# Nanobody design against a Methanoculleus UPF0033 domain-containing protein

Target sequence: MYADLTADCIGACEAPMLIVKEMFGRLKKGQVLQVETDKPGVVQDVTSWAESQGFSIEEQLKNAGVTTLYIRKTAEWSEEQEKTVQTAEQRR

Starting nanobody (VHH): QVQLVESGGGLVQAGGSLRLSCAASGAIDSLYSMTWFRQAPGKEREFVAAVNLEYGFLTYLPSVKGRFTISRDNAKNTVYLQMSSLKPEDTAVYYCGGAKIRFAFRPDEVDYWGQGTQVTVSS

The site on the target comprised a strand (Leu5 to Asp8), a loop (Ala12 to Ala15) and a helical face (Leu18, Ile19, Glu22, Met23 and Arg26), with Gln34 and Glu36 on another strand. The nanobody's CDR2 and adjoining framework lay along the first strand and the loop, while CDR3 covered the helix. Residues are numbered sequentially along each chain, without an antibody numbering scheme.

All structures and all gains or losses in binding were computed, and none was checked by experiment. Each variant was made from, and compared with, the best design so far, called the template. Changes are always in the nanobody.

Variant 1. Tyr55Trp + Gly56Glu. In CDR2, Tyr55 made a backbone hydrogen bond with the target's Glu14 and lay against Ala15, Leu18 and Ile19, while Gly56 grazed Ala12 and Cys13. Predicted affinity decreased sharply, and no reliable binding pose emerged. The larger ring may have crowded the site, or the new acid may have been unwelcome near the target's acidic residues.

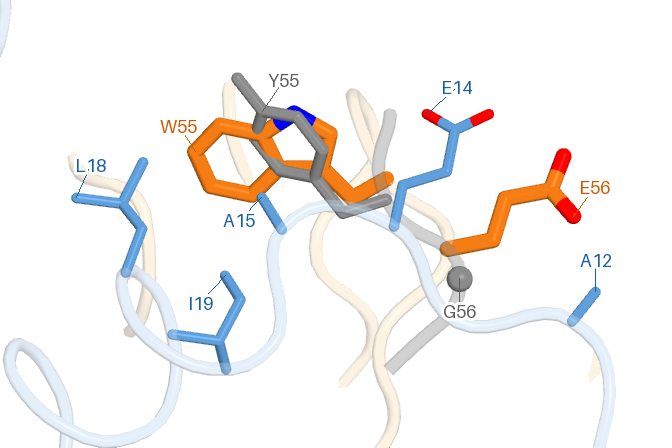
Tyr55Trp + Gly56Glu beside target Ala12, Glu14, Ala15, Leu18 and Ile19, with old side chains in gray, new ones in orange and target residues in blue. Dashes in these pictures mark polar contacts in a single prediction; the text goes by what most predictions agree on, which may be fewer bonds.

Variant 2. Gly56Ile + Leu58Ser. Gly56 sat at the edge of the target's loop, and Leu58 paired its backbone with target Asp8. The variant was a much poorer predicted binder and could not be placed with confidence. Serine can make the same backbone bond, so bulk replacing a flexible glycine was a plausible cause, though the changes were not separated.

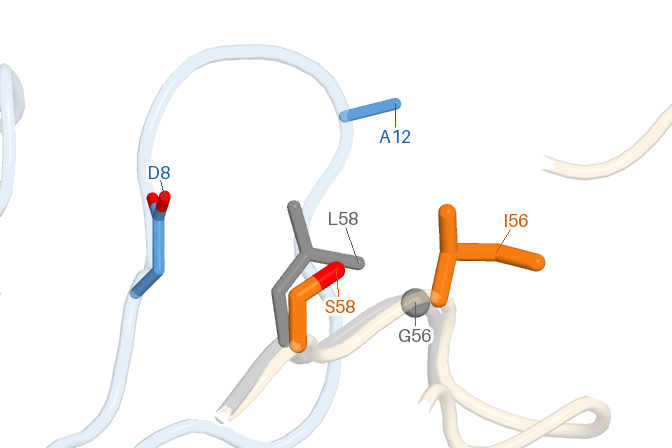
Gly56Ile + Leu58Ser near target Asp8 and Ala12.

Variant 3. Phe57Ile + Arg102Lys. Phe57 rested on target Ala7, Asp8, Cys9, Cys13, Pro16 and Ile19. In CDR3, Arg102 touched target Leu18 and formed a salt bridge with Glu22. Predicted affinity fell steeply, leaving no dependable pose. Lysine kept the charge, whereas isoleucine could hardly cover the same surface as the ring, which may have mattered more.

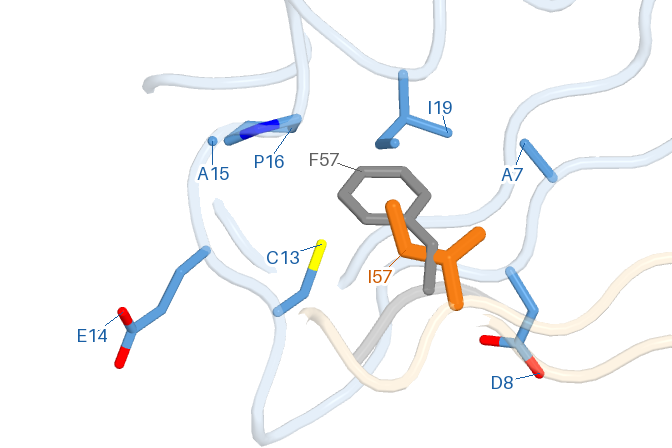
Phe57Ile among target Ala7, Asp8, Cys13, Pro16 and Ile19.

Variant 4. Arg102Ser + Phe103Thr. Beside Arg102 and its bridge to the helix, Phe103 covered target Ile19 and Met23 and hydrogen-bonded through its backbone to Arg26. This was a far poorer predicted binder, with an uncertain placement. Two small polar side chains probably left too little cover for the helix's hydrophobic face.

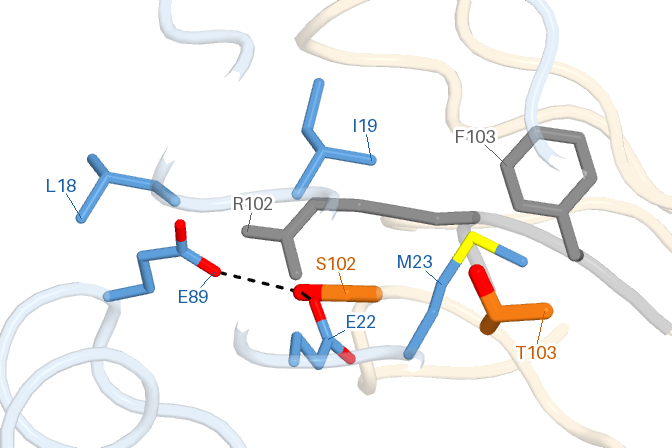
Arg102Ser + Phe103Thr facing target Leu18, Ile19, Glu22 and Met23.

Variant 5. Leu58Lys + Phe103Val. Leu58 held target Asp8 through its backbone, and the Phe103 ring lay over Ile19 and Met23. Predicted affinity increased, and the variant became the template. Both new residues kept their backbone bonds, but Val103 gave up the ring's packing. The nanobody's Phe57 moved from target Ala7, Cys9 and Cys13 toward Met23. A smaller residue at 103 may have let the loops settle better, or lysine may have suited the acidic strand.

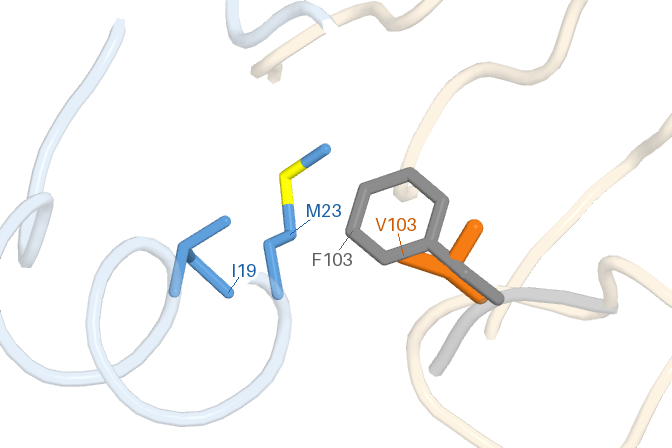
Phe103Val next to target Ile19 and Met23.

Variant 6. Glu109Asp. Glu109, in CDR3, formed a salt bridge with target Arg26. Predicted affinity decreased greatly. Asp109 still made the bridge, but the nanobody's Thr59 and Tyr60 lost their hydrogen bonds to target Thr6. Reaching Arg26 with a shorter side chain may have pulled the nanobody out of line with the strand.

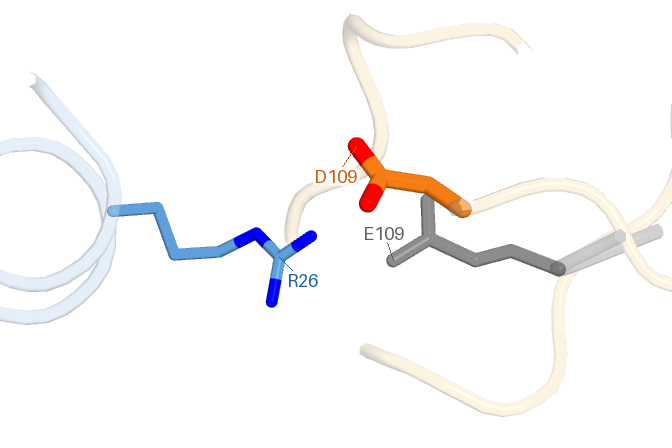
Glu109Asp beside target Arg26.

Variant 7. Ile101Thr. Ile101, also in CDR3, only brushed target Arg26. The result was a poorer predicted binder, in which Thr101 had no persistent contact with the target. So small a contact hardly explained the loss, and isoleucine may instead have supported the loop's shape.

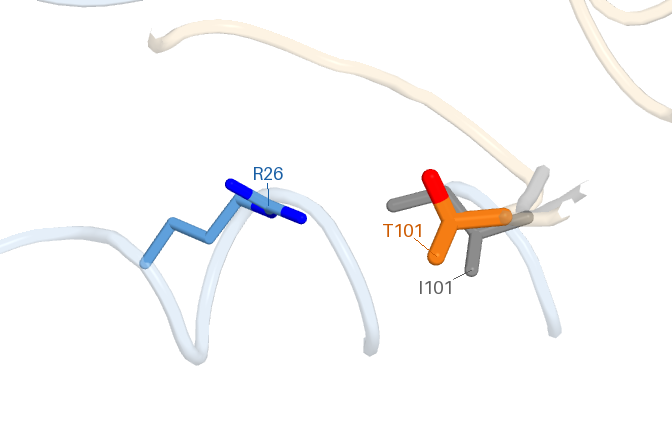
Ile101Thr near target Arg26.

Variant 8. Thr59Glu. Thr59 hydrogen-bonded to the backbone of target Thr6. Predicted affinity dropped a long way, and no convincing pose remained. A long, charged side chain probably could not reproduce that short-range bond and fitted badly near the target's Leu5, Ala7 and Met23.

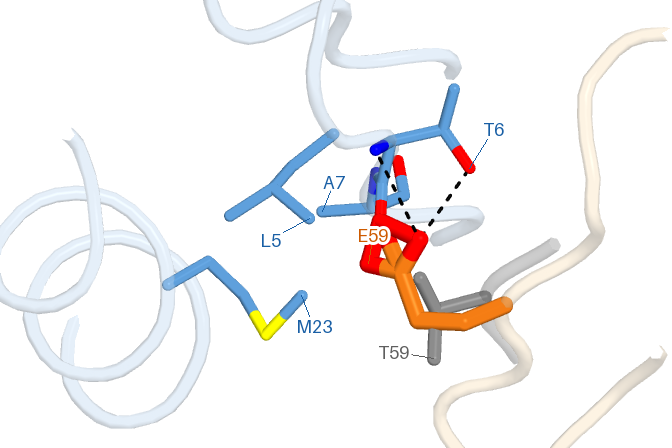
Thr59Glu with target Leu5, Thr6, Ala7 and Met23.

Variant 9. Lys58Leu + Phe105Leu. Lys58 paired its backbone with target Asp8, and Phe105 in CDR3 leaned on Leu5 and Arg26. Predicted affinity was essentially unchanged, so the template was kept. Leu58 preserved the backbone bond, Leu105 touched Leu5, Met23 and Arg26, and framework Lys65 gained contacts with target Asp8 and Gln34. Unless the effects cancelled, neither the charge at 58 nor the ring at 105 was essential.

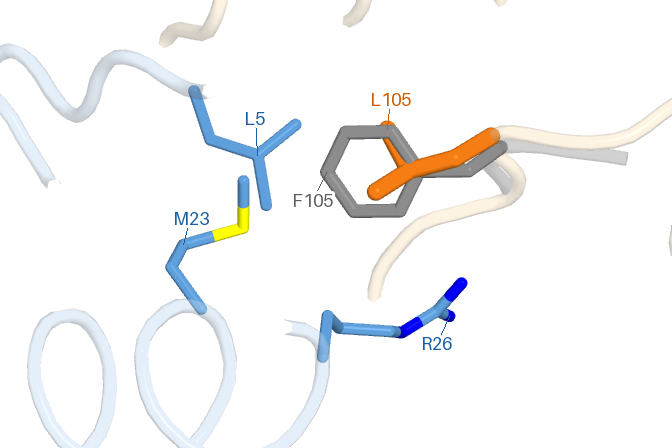
Phe105Leu against target Leu5, Met23 and Arg26.

Variant 10. Arg102Leu + Phe105Leu. Arg102 lay across target Leu18 and Ile19 and bridged to Glu22, while Phe105 touched Leu5 and Arg26. The pair made a better predicted binder, which became the template. Leu102 packed against Leu18 and Glu22, and Leu105 against Met23 and Arg26. Compact hydrophobic packing apparently outweighed an exposed salt bridge. Variant 9 hinted that position 102 mattered more, but neither change was tried alone.

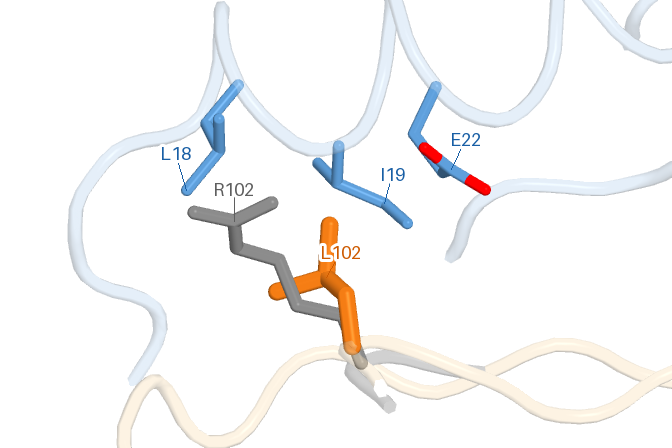
Arg102Leu facing target Leu18, Ile19 and Glu22.

Variant 11. Val103Phe. Val103 made a backbone hydrogen bond to target Arg26. With the original ring restored, predicted affinity decreased. Phe103 kept that bond and regained Ile19 and Met23, while the nanobody's Phe57 shifted toward target Cys9, Cys13 and Pro16. This single change showed that valine was favored despite touching less, perhaps because the two rings competed for room.

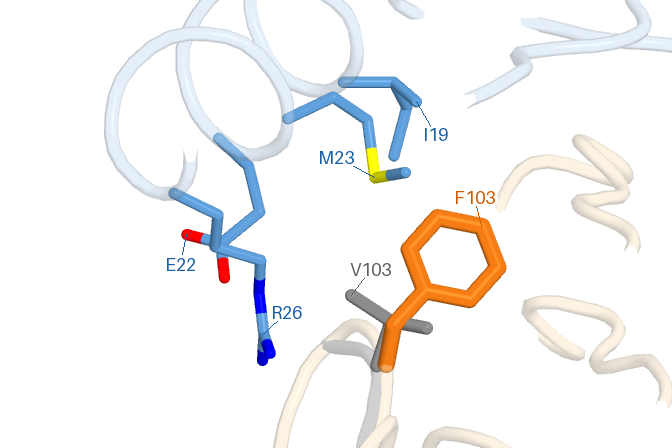
Val103Phe beside target Ile19, Glu22, Met23 and Arg26.

Variant 12. Tyr55Pro + Thr59Leu. Tyr55 packed against target Glu14, Ala15 and Leu18, and Thr59 bonded to Thr6 and touched Met23. The variant was a much poorer predicted binder. Pro55 kept the backbone bond to Glu14 but no longer reached Ala15 or Leu18. Leu59 touched Ala7 and Met23 but had no hydroxyl to offer Thr6. Either loss could have been responsible.

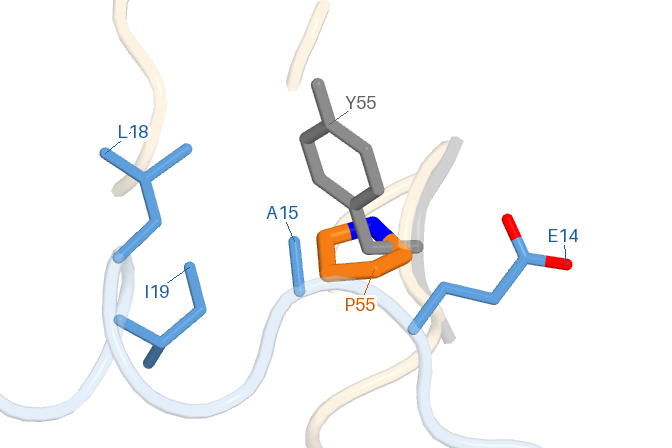
Tyr55Pro near target Glu14, Ala15, Leu18 and Ile19.

Variant 13. Val103Pro + Leu105Asp. Both old residues met target Arg26, Val103 through its backbone and Leu105 through packing that extended to Met23. A large decrease in predicted affinity followed, with no trustworthy pose. Proline may have distorted CDR3, and aspartate, although opposite in charge to Arg26, would have put a charge against hydrophobic Met23.

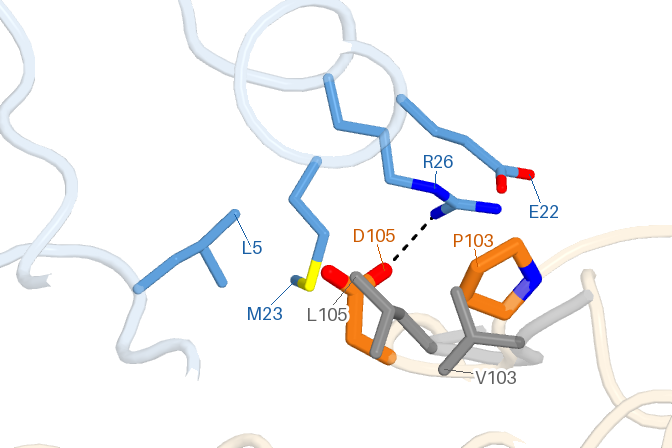
Val103Pro + Leu105Asp with target Leu5, Glu22, Met23 and Arg26.

Variant 14. Gly56Thr + Leu105Thr. Gly56 barely reached target Ala12, and Leu105 rested on Met23 and Arg26. This gave a poorer predicted binder. Thr56 packed against Ala12, and Thr105 hydrogen-bonded to Arg26 but lost Met23. The new contacts probably did not repay the loss of hydrophobic cover or of glycine's flexibility.

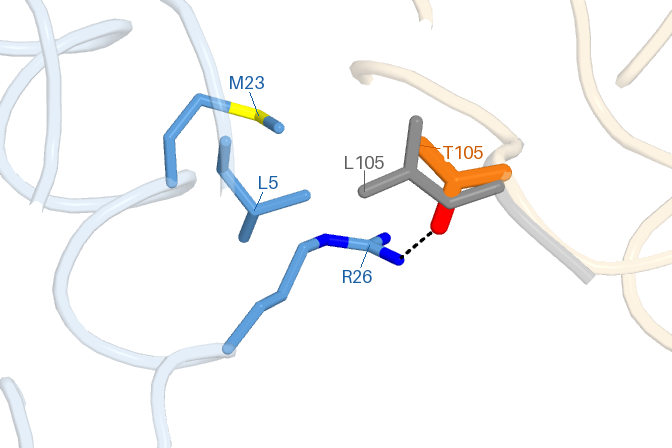
Leu105Thr near target Leu5, Met23 and Arg26.

Variant 15. Tyr55Glu + Thr59Asp. Tyr55 covered the junction of the target's loop and helix, and Thr59 held the strand at Thr6. Predicted affinity decreased heavily, and the pose was unresolved. Besides removing a ring and a hydroxyl, the changes brought two acids toward a surface carrying Asp8, Glu14 and Glu22, where repulsion was likely.

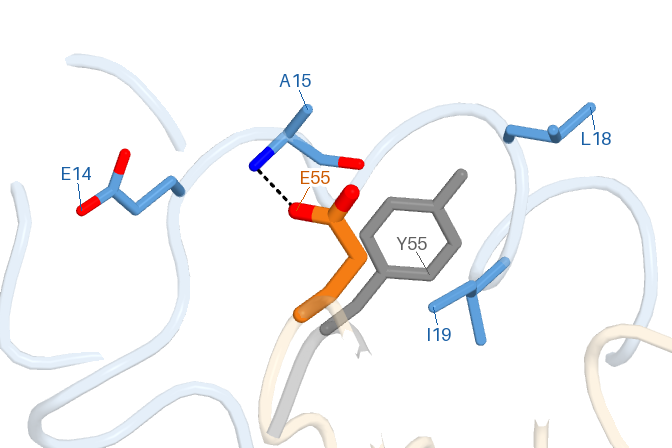
Tyr55Glu beside target Glu14, Ala15, Leu18 and Ile19.

Variant 16. Tyr55Val + Glu109Pro. Tyr55 lay on target Glu14, Ala15 and Leu18, while Glu109 bridged to Arg26. The outcome was a far poorer predicted binder that lacked a well-defined pose. Valine offered less surface and proline no charge, so both ends of the interface may have loosened.

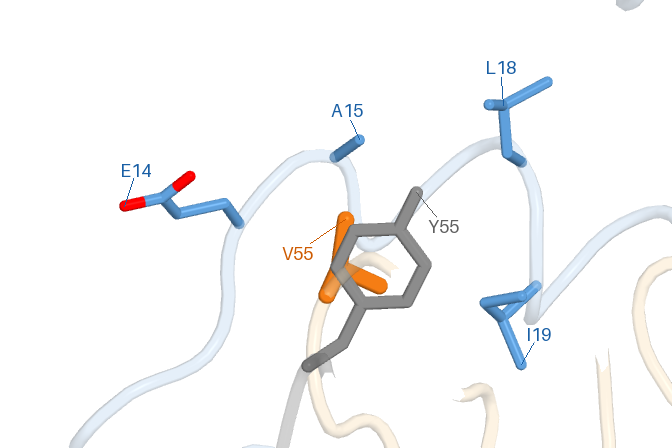
Tyr55Val near target Glu14, Ala15, Leu18 and Ile19.

Variant 17. Arg106Asn. Arg106, in CDR3, placed its positive charge near that of target Arg26. Predicted affinity increased, and this variant became the template. Asn106 only grazed Arg26. Elsewhere, the nanobody's Tyr60 gained contact with target Asp8, and Thr59 lost contact with Met23. Relief of charge repulsion was the likeliest explanation.

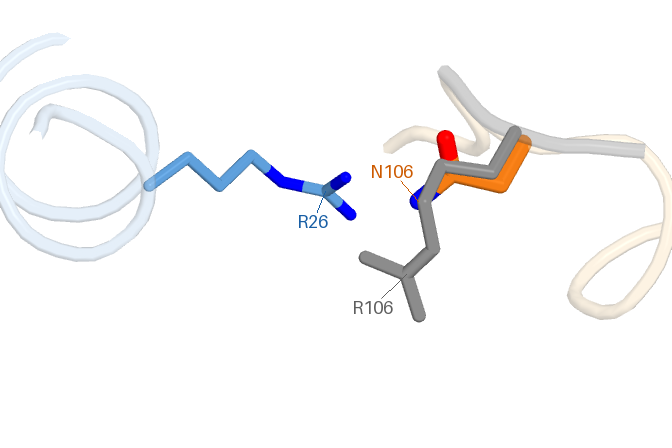
Arg106Asn next to target Arg26.

Variant 17 was the best design overall, carrying Leu58Lys + Arg102Leu + Phe103Val + Phe105Leu + Arg106Asn. It was a much better predicted binder than the starting nanobody, and its interface was modelled with confidence.

Final sequence: QVQLVESGGGLVQAGGSLRLSCAASGAIDSLYSMTWFRQAPGKEREFVAAVNLEYGFKTYLPSVKGRFTISRDNAKNTVYLQMSSLKPEDTAVYYCGGAKILVALNPDEVDYWGQGTQVTVSS

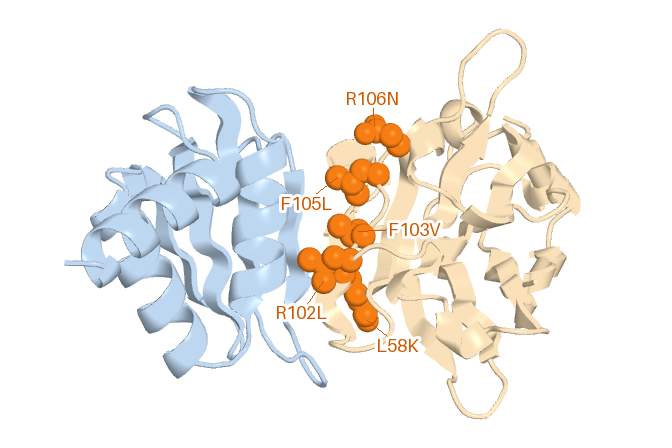
The final complex, with the target in pale blue, the nanobody in pale orange and side chains that differ from the start as orange spheres.

Along the target's strand, the predictions favored backbone pairing from nanobody positions 58 and 60 to Asp8 and Thr6, with Thr59 adding a small hydroxyl side chain and Lys65 bridging to Glu36. Position 58 accepted lysine or leucine. Where the target's loop met the helix, they favored keeping aromatic Tyr55 and Phe57 with Gly56 between them, although these three were only ever changed in pairs of changes.

On the helix, the predictions favored moderate-sized hydrophobic side chains: Leu102 against the target's Leu18 and Glu22, Val103 with its backbone bonded to Arg26, and Leu105 against Met23, with Ile101 retained. Target Arg26 was best served by a full-length glutamate at 109 and a neutral residue at 106. The features to avoid were a ring at 103, a shorter acid at 109 and a positive charge beside Arg26. Variants with added acids at 55, 56 or 59, prolines in the contact loops, or small polar residues over the hydrophobic helix face were also poorer predicted binders.